# Fitting a minibinder to a GST C-terminal domain-containing protein

A tryptophan in a loop offers a broad aromatic surface on the target, a GST C-terminal domain-containing protein from the Telluria group. A helical minibinder of 68 residues is modelled against it.

Target sequence: MLDFYYVATPQGQQLLMFLEETGLPFRRIPKANSLAMVDHWPMDAGEPLALQESGAMLLYLAEKAGFGLPAGMRARTEARQWLFWQKSFECHGRETAELFSTLDKQLAEQAYLCGEQYSVADIACFPWVSARGAQLAAYPSLARWFHAISQRPATQRAYGREMSTFAGAPDRPDPEVDIPALAGVLP

Starting binder: MTLKEAIRRRFPGLRSHQASLLAWLIYLYFTDKEAAEAYMERVKDSESPLMKLAKRAYRHIKAWDRRR

In silico complex, binder last:
Amino acid sequence: MLDFYYVATPQGQQLLMFLEETGLPFRRIPKANSLAMVDHWPMDAGEPLALQESGAMLLYLAEKAGFGLPAGMRARTEARQWLFWQKSFECHGRETAELFSTLDKQLAEQAYLCGEQYSVADIACFPWVSARGAQLAAYPSLARWFHAISQRPATQRAYGREMSTFAGAPDRPDPEVDIPALAGVLP
Amino acid sequence: MTLKEAIRRRFPGLRSHQASLLAWLIYLYFTDKEAAEAYMERVKDSESPLMKLAKRAYRHIKAWDRRR
Repeated sequence: MLDFYYVATPQGQQLLMFLEETGLPFRRIPKANSLAMVDHWPMDAGEPLALQESGAMLLYLAEKAGFGLPAGMRARTEARQWLFWQKSFECHGRETAELFSTLDKQLAEQAYLCGEQYSVADIACFPWVSARGAQLAAYPSLARWFHAISQRPATQRAYGREMSTFAGAPDRPDPEVDIPALAGVLP
Repeated sequence: MTLKEAIRRRFPGLRSHQASLLAWLIYLYFTDKEAAEAYMERVKDSESPLMKLAKRAYRHIKAWDRRR
């Protein structure tokens, strides 16, 4: 179970898009001041894992879900590079035209930022392109990429009005809670 | 023994977080079946390996419930 400290920022939107793509169960924690997560079911079976930085969250969750990291060392390395590069959108001195031109050039001969497969690199950059609100007609490859990602059901859910959490789901404790009456479910 | 521990013993190839998900899903099914159905509907189109595991497990849970 993931506790998600959502803030209404491009970084928060990256994580909502990822969670909608994978279906990882999560609870949205209200009134968060900064973006964070707690993973109560860490991959190492240890104590609850606190996560910060959206790029690190995306990398961890991609490994956990088996989704969003390309196969092969070169494509994975490129995805990590884009996860650092997307922080350029946080630099107030960086012009939209410069950043969009960089993305448009990368997309000129491939469907997504790291090749033909949709990855965490695309998920990281999409909310920034959306938030800048610039006219995409000047960037034909970026515009095609933006439209394709906008049409994904997970993207539409992540940008929808309704909360995509299990708000109607019961607040469930650690799955290690003893339920002996249910042991008969296991052969 | 906890439900997670029983799952890990029966299926020793499962990772810890996979066993946690299954234990949670079994618990959810028998304590709030509407929430379990809502979750499974929401994840029906996911192709992630973890959600493929969850879908298989849910079929087994439902089949067991029908037989008892």

That tryptophan, Trp41, and the target's Pro25 meet binder helix 2. Helix 3 lies over target Gly23, while helices 1 and 4 reach the target's C-terminal tail.

Every structure and effect on binding here is a computational prediction rather than a measurement. Each variant is built on the running best, and its replacements are carried forward only if it ranks better.

## 1. W24F, Y27K and S46G

Problem. In binder helix 2, Trp24 rests on target Met1, Pro25 and Trp41, and Tyr27 on target Arg172. The binder's loop residue Ser46 hydrogen-bonds to the target's Thr22 backbone. What do W24F, Y27K and S46G do together?

Solution. Predicted affinity falls. Phe24 keeps the old partners and adds target Phe166, Lys27 forms a salt bridge with target Asp174, and Gly46 loses the hydrogen bond. No single replacement can be blamed.

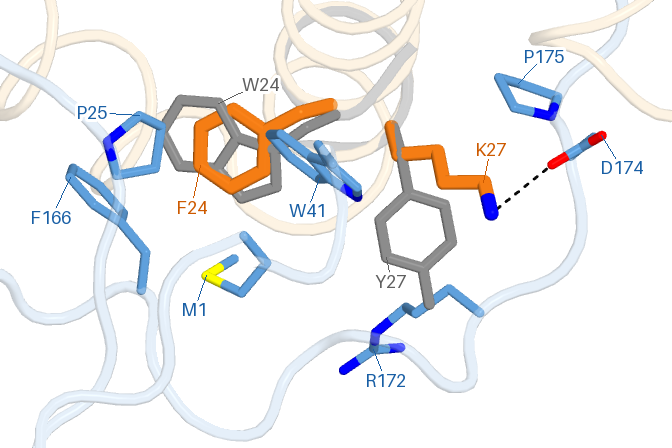
W24F and Y27K near target Pro25, Trp41, Arg172 and Asp174, with old side chains gray, new ones orange and target residues blue. In every panel, a dashed line is a polar contact in that particular model; the text follows the consensus of the predictions, so the two can differ.

## 2. W64F

Problem. Trp64, in binder helix 4, leans on target Val185. Does the smaller ring of W64F matter?

Solution. The replacement is predicted to be neutral. Phe64 touches target Ala181, Leu182 and Val185, so either ring seems adequate for this nonpolar patch.

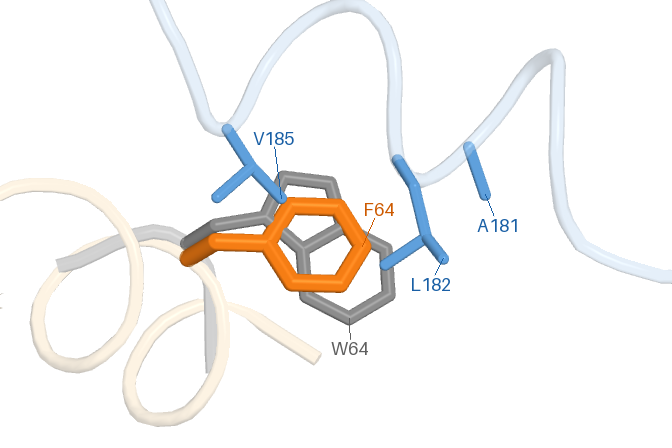
W64F beside target Ala181, Leu182 and Val185.

## 3. S20A

Problem. Ser20, in binder helix 2, sits against target Trp41. What happens when S20A removes its hydroxyl?

Solution. Predicted affinity holds about level. Alanine still meets the indole, which suggests that this contact needs no hydroxyl.

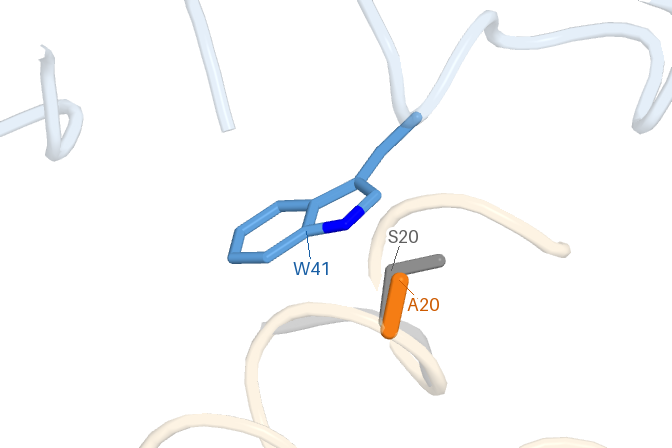
S20A beside target Trp41.

## 4. L28M

Problem. Leu28, in binder helix 2, only grazes target Pro170. How does the more flexible side chain of L28M fare?

Solution. The variant ranks about the same. Met28 finds no lasting partner, and there was probably little contact to lose.

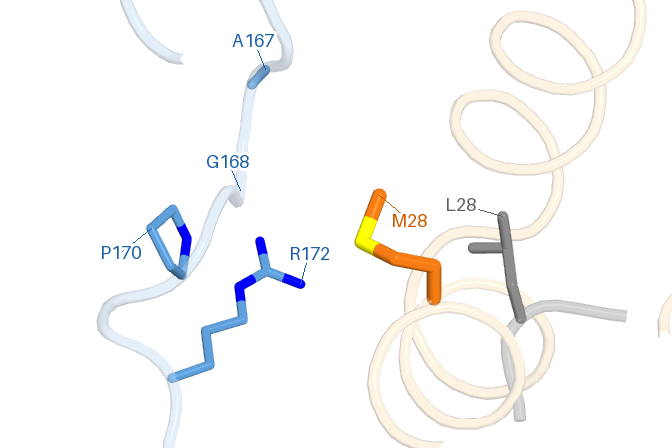
L28M with target Ala167, Gly168, Pro170 and Arg172.

## 5. L3W

Problem. Leu3, in binder helix 1, brushes target Val177 and Leu182. What does the added bulk of L3W do?

Solution. It leaves predicted affinity essentially unchanged. Trp3 settles against target Pro175, Val177 and Leu182, but binder Ile26 loses its contact with that leucine, so gain and loss may cancel.

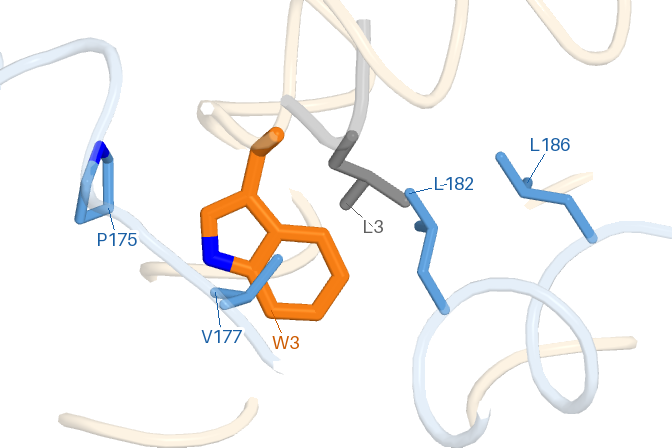
L3W with target Pro175, Val177, Leu182 and Leu186.

## 6. R10N

Problem. Arg10, in binder helix 1, makes marginal contact with target Pro187. What follows when R10N shortens it and removes its charge?

Solution. The ranking hardly moves. Asn10 touches target Ile179, and the charge appears dispensable in this design.

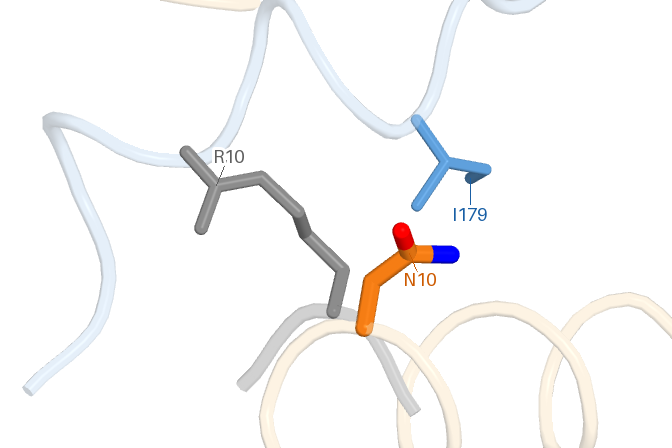
R10N beside target Ile179.

## 7. I7M

Problem. Ile7, in binder helix 1, lies against target Leu186. How does I7M, with a longer, unbranched chain, compare?

Solution. Predicted affinity rises, and this variant becomes the running best. Met7 keeps the same partner, while binder Leu3 gains target Leu182 and binder Pro49 loses target Gly66. Methionine's flexibility may let helix 1 sit more comfortably on the nonpolar tail.

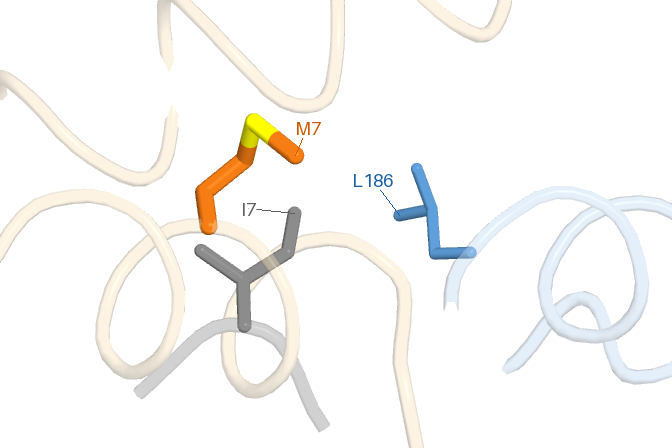
I7M beside target Leu186.

## 8. R42T

Problem. Arg42, in binder helix 3, forms a salt bridge with target Glu20. What is the effect of R42T?

Solution. The replacement is predicted to be deleterious. Short, uncharged Thr42 merely skims target Arg157, and the loss of arginine's reach and charge pairing is the likely cost.

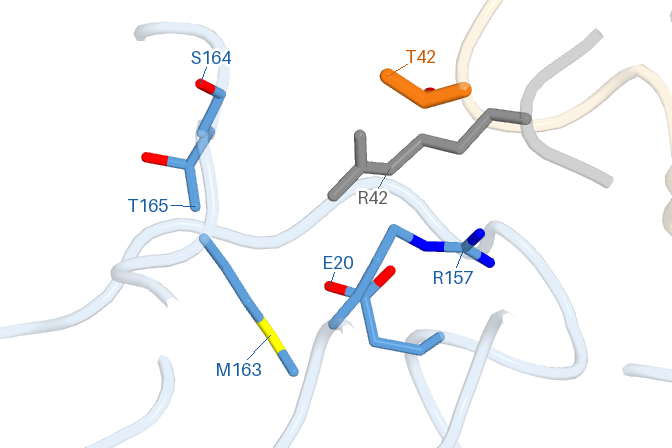
R42T with target Glu20, Arg157 and Ser164.

## 9. M51I

Problem. Met51, in binder helix 4, covers target Gly23. What comes of M51I, which branches close to the backbone?

Solution. Predicted affinity rises sharply, so M51I joins I7M in the running best. Ile51 contacts both Gly23 and Leu24 of the target. The binder also shifts, bringing its Phe11 onto target Leu182 and Ala183 and its Leu14 onto target Leu186. Glycine permits a close approach, and a compact, stiffer side chain may fit there more snugly.

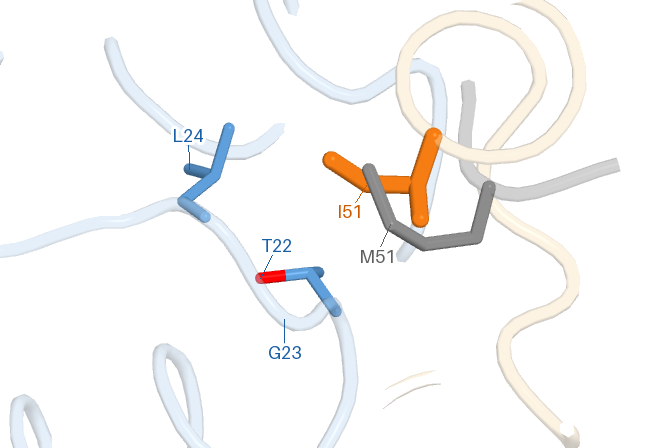
M51I beside target Thr22, Gly23 and Leu24.

## 10. L50R

Problem. Leu50, in binder helix 4, lies along target Lys64. How does the design respond to L50R?

Solution. It ranks far worse, and the binder can no longer be placed reliably. Repulsion from the lysine is conceivable, as is the loss of leucine's nonpolar packing.

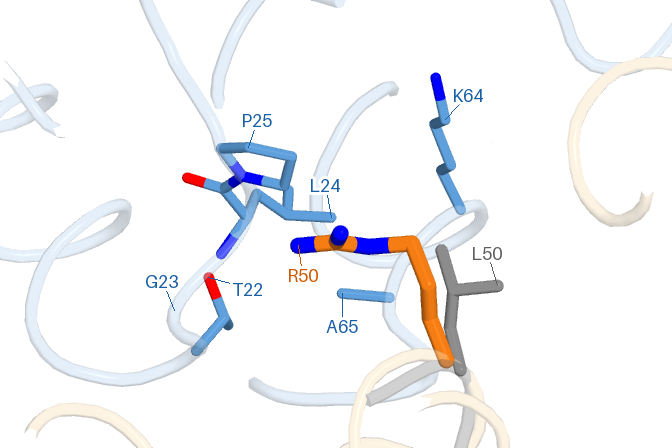
L50R laid onto the earlier design's pose, with target Leu24, Lys64 and Ala65.

## 11. W64F

Problem. In the running best, Trp64 of binder helix 4 now touches target Ala181. What does W64F do in this setting?

Solution. Once more it is predicted to be neutral. Phe64 keeps the same partner, and the smaller ring apparently suffices to cover an alanine.

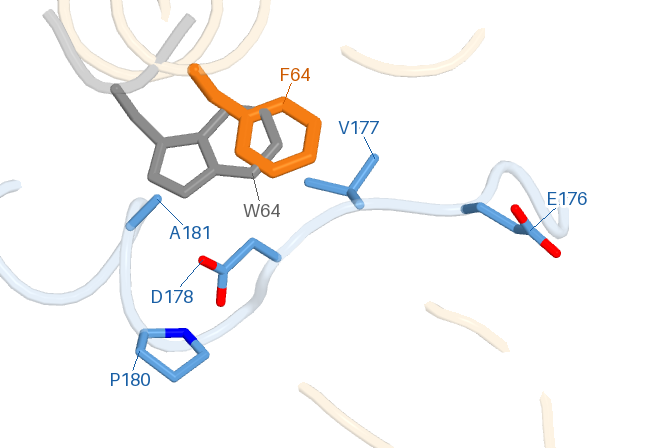
W64F with target Glu176, Val177, Asp178 and Ala181.

## 12. F30A

Problem. Phe30, in binder helix 2, currently has no consistent target partner. What happens when F30A removes its ring?

Solution. Predicted affinity stays about where it was. The binder shifts and Ala30 meets target Leu182, while binder Phe11 and Leu14 give up the tail contacts gained with M51I. Neither the ring nor those contacts seem essential here.

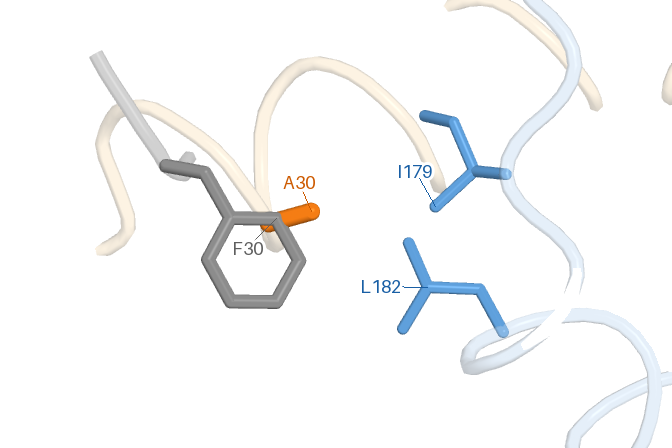
F30A with target Ile179 and Leu182.

## 13. W24I

Problem. Trp24, in binder helix 2, spans target Met1, Pro25, Trp41 and Phe166. How does W24I, another nonpolar residue, perform?

Solution. Predicted affinity falls steeply, leaving no trustworthy model of the complex. Isoleucine probably cannot bridge these residues as a broad, flat ring does. Phenylalanine kept them in reach in variant 1, although that combination also ranked worse.

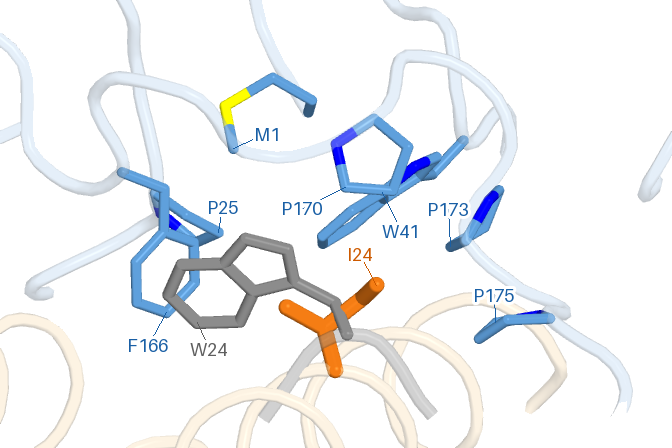
W24I with target Met1, Pro25, Trp41 and Phe166.

## 14. L50D

Problem. Leu50 of binder helix 4 contacts the positively charged target Lys64. What does a negative charge, through L50D, bring?

Solution. The replacement is predicted to be strongly deleterious, and the binder's placement becomes uncertain. Since both charges fare badly, repulsion alone is a poor explanation. More likely the position needs a nonpolar side chain, for the lysine's hydrocarbon stem or for the binder's own fold.

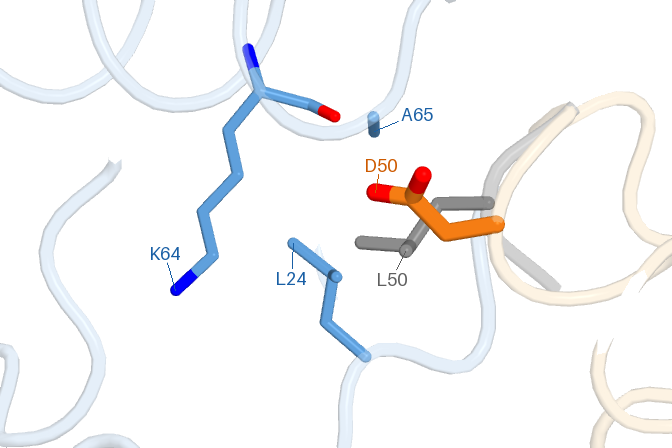
L50D laid onto the earlier design's pose, with target Leu24, Lys64 and Ala65.

## 15. L21F, F30Q and H60F

Problem. In binder helix 2, Leu21 touches target Pro25 and Trp41, and Phe30 has no stable partner. His60, in helix 4, meets target Gly184 and Val185. What results from combining L21F, F30Q and H60F?

Solution. The variant ranks worse. Phe21 retains both partners, but neither Gln30 nor Phe60 holds on to the target. The binder shifts, its loop serines gain hydrogen bonds to the target backbone, and its Phe11 leaves the tail. That departure may contribute, though the replacements' effects cannot be separated.

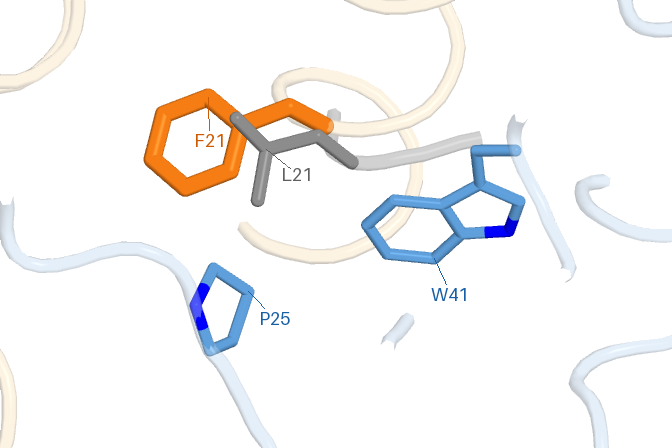
L21F beside target Pro25 and Trp41.

## 16. R56H

Problem. Arg56, in binder helix 4, just reaches target Val185. Does R56H alter the ranking?

Solution. Not appreciably. His56 makes no persistent target contact, and the arginine was probably contributing little.

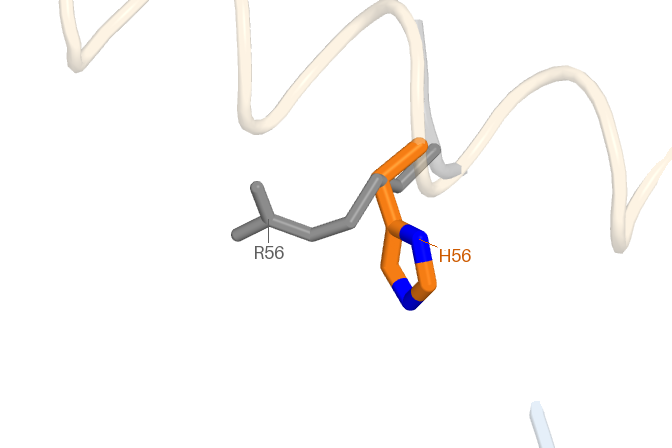
R56H, with no target residue near enough to be drawn.

## 17. L28V

Problem. Leu28, in binder helix 2, now has no regular contact with the target. What should be expected of L28V?

Solution. Predicted affinity falls. Val28 touches target Pro170 and the binder shifts, pairing its Lys4 with target Glu176 while its Phe11 and Leu14 lose tail contacts. F30A shed the same ones without penalty, so contacts alone do not explain the result. Valine suits helices less well than leucine or the previously tolerated methionine, which may matter more.

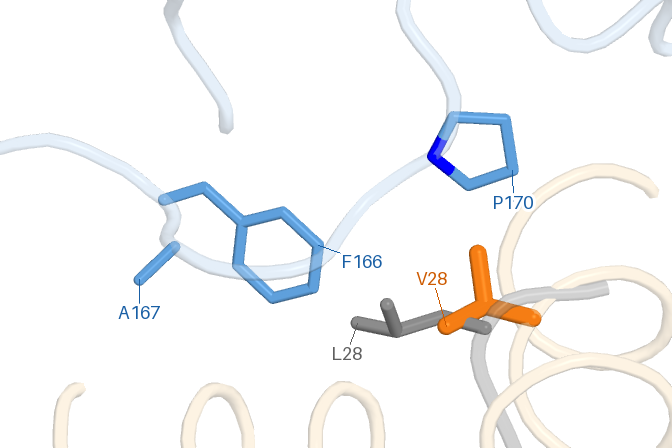
L28V with target Phe166, Ala167 and Pro170.

## 18. A6L, F11I and W64F

Problem. Ala6, in binder helix 1, lacks a firm target contact. The binder's loop residue Phe11 touches target Leu182, Ala183 and Leu186, and its Trp64, in helix 4, touches target Ala181. How do A6L, F11I and W64F fare together?

Solution. The combination is predicted to be beneficial and becomes the running best. Leu6 reaches target Ile179, Ile11 keeps the old partners, and Phe64 moves to target Glu176, Val177 and Asp178. Fuller nonpolar coverage of the tail is a plausible reason. W64F alone was neutral, but no replacement can claim the gain by itself.

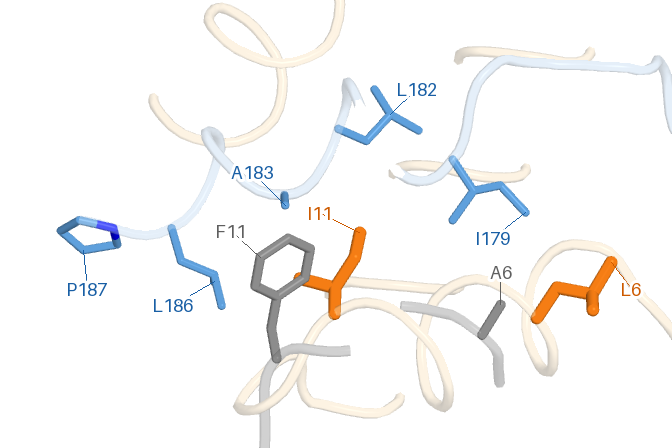
F11I and A6L with target Ile179, Leu182, Ala183 and Leu186.

## What this target wants from a binder

The overall best is variant 18, which carries A6L, I7M, F11I, M51I and W64F. It ranks far better than the start, and its interface is predicted with confidence.

Final binder: MTLKELMRRRIPGLRSHQASLLAWLIYLYFTDKEAAEAYMERVKDSESPLIKLAKRAYRHIKAFDRRR

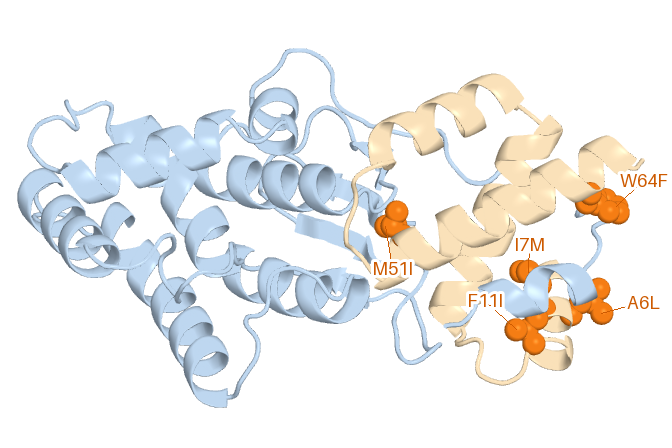
The final complex, with the target pale blue, the binder pale orange and side chains that differ from the start as orange spheres.

The predictions favor a broad aromatic residue at binder position 24, with tryptophan spanning target Met1, Pro25, Trp41 and Phe166. Binder His17, Ser20 and Leu21 complete the packing around the target's tryptophan. In helix 4, the models prefer isoleucine to methionine at 51, over target Gly23 and Leu24, and a nonpolar leucine at 50, along target Lys64. At binder position 42 they favor a long, polar arginine, which pairs with target Glu20 early on and hydrogen-bonds to target Ser164 in the final model.

Against the target's tail, from Ile179 to Leu186, the predictions favor nonpolar binder residues: Met7, supported individually, and Leu6 and Ile11, supported only in combination. Binder positions 3, 10, 20, 30, 56 and 64 each tolerate the single replacement tried.

The predictions argue against either charge at binder position 50, isoleucine in place of the ring at 24, threonine at 42 and valine at 28. They also caution against judging by new contacts alone, since a variant can gain a salt bridge and still rank worse.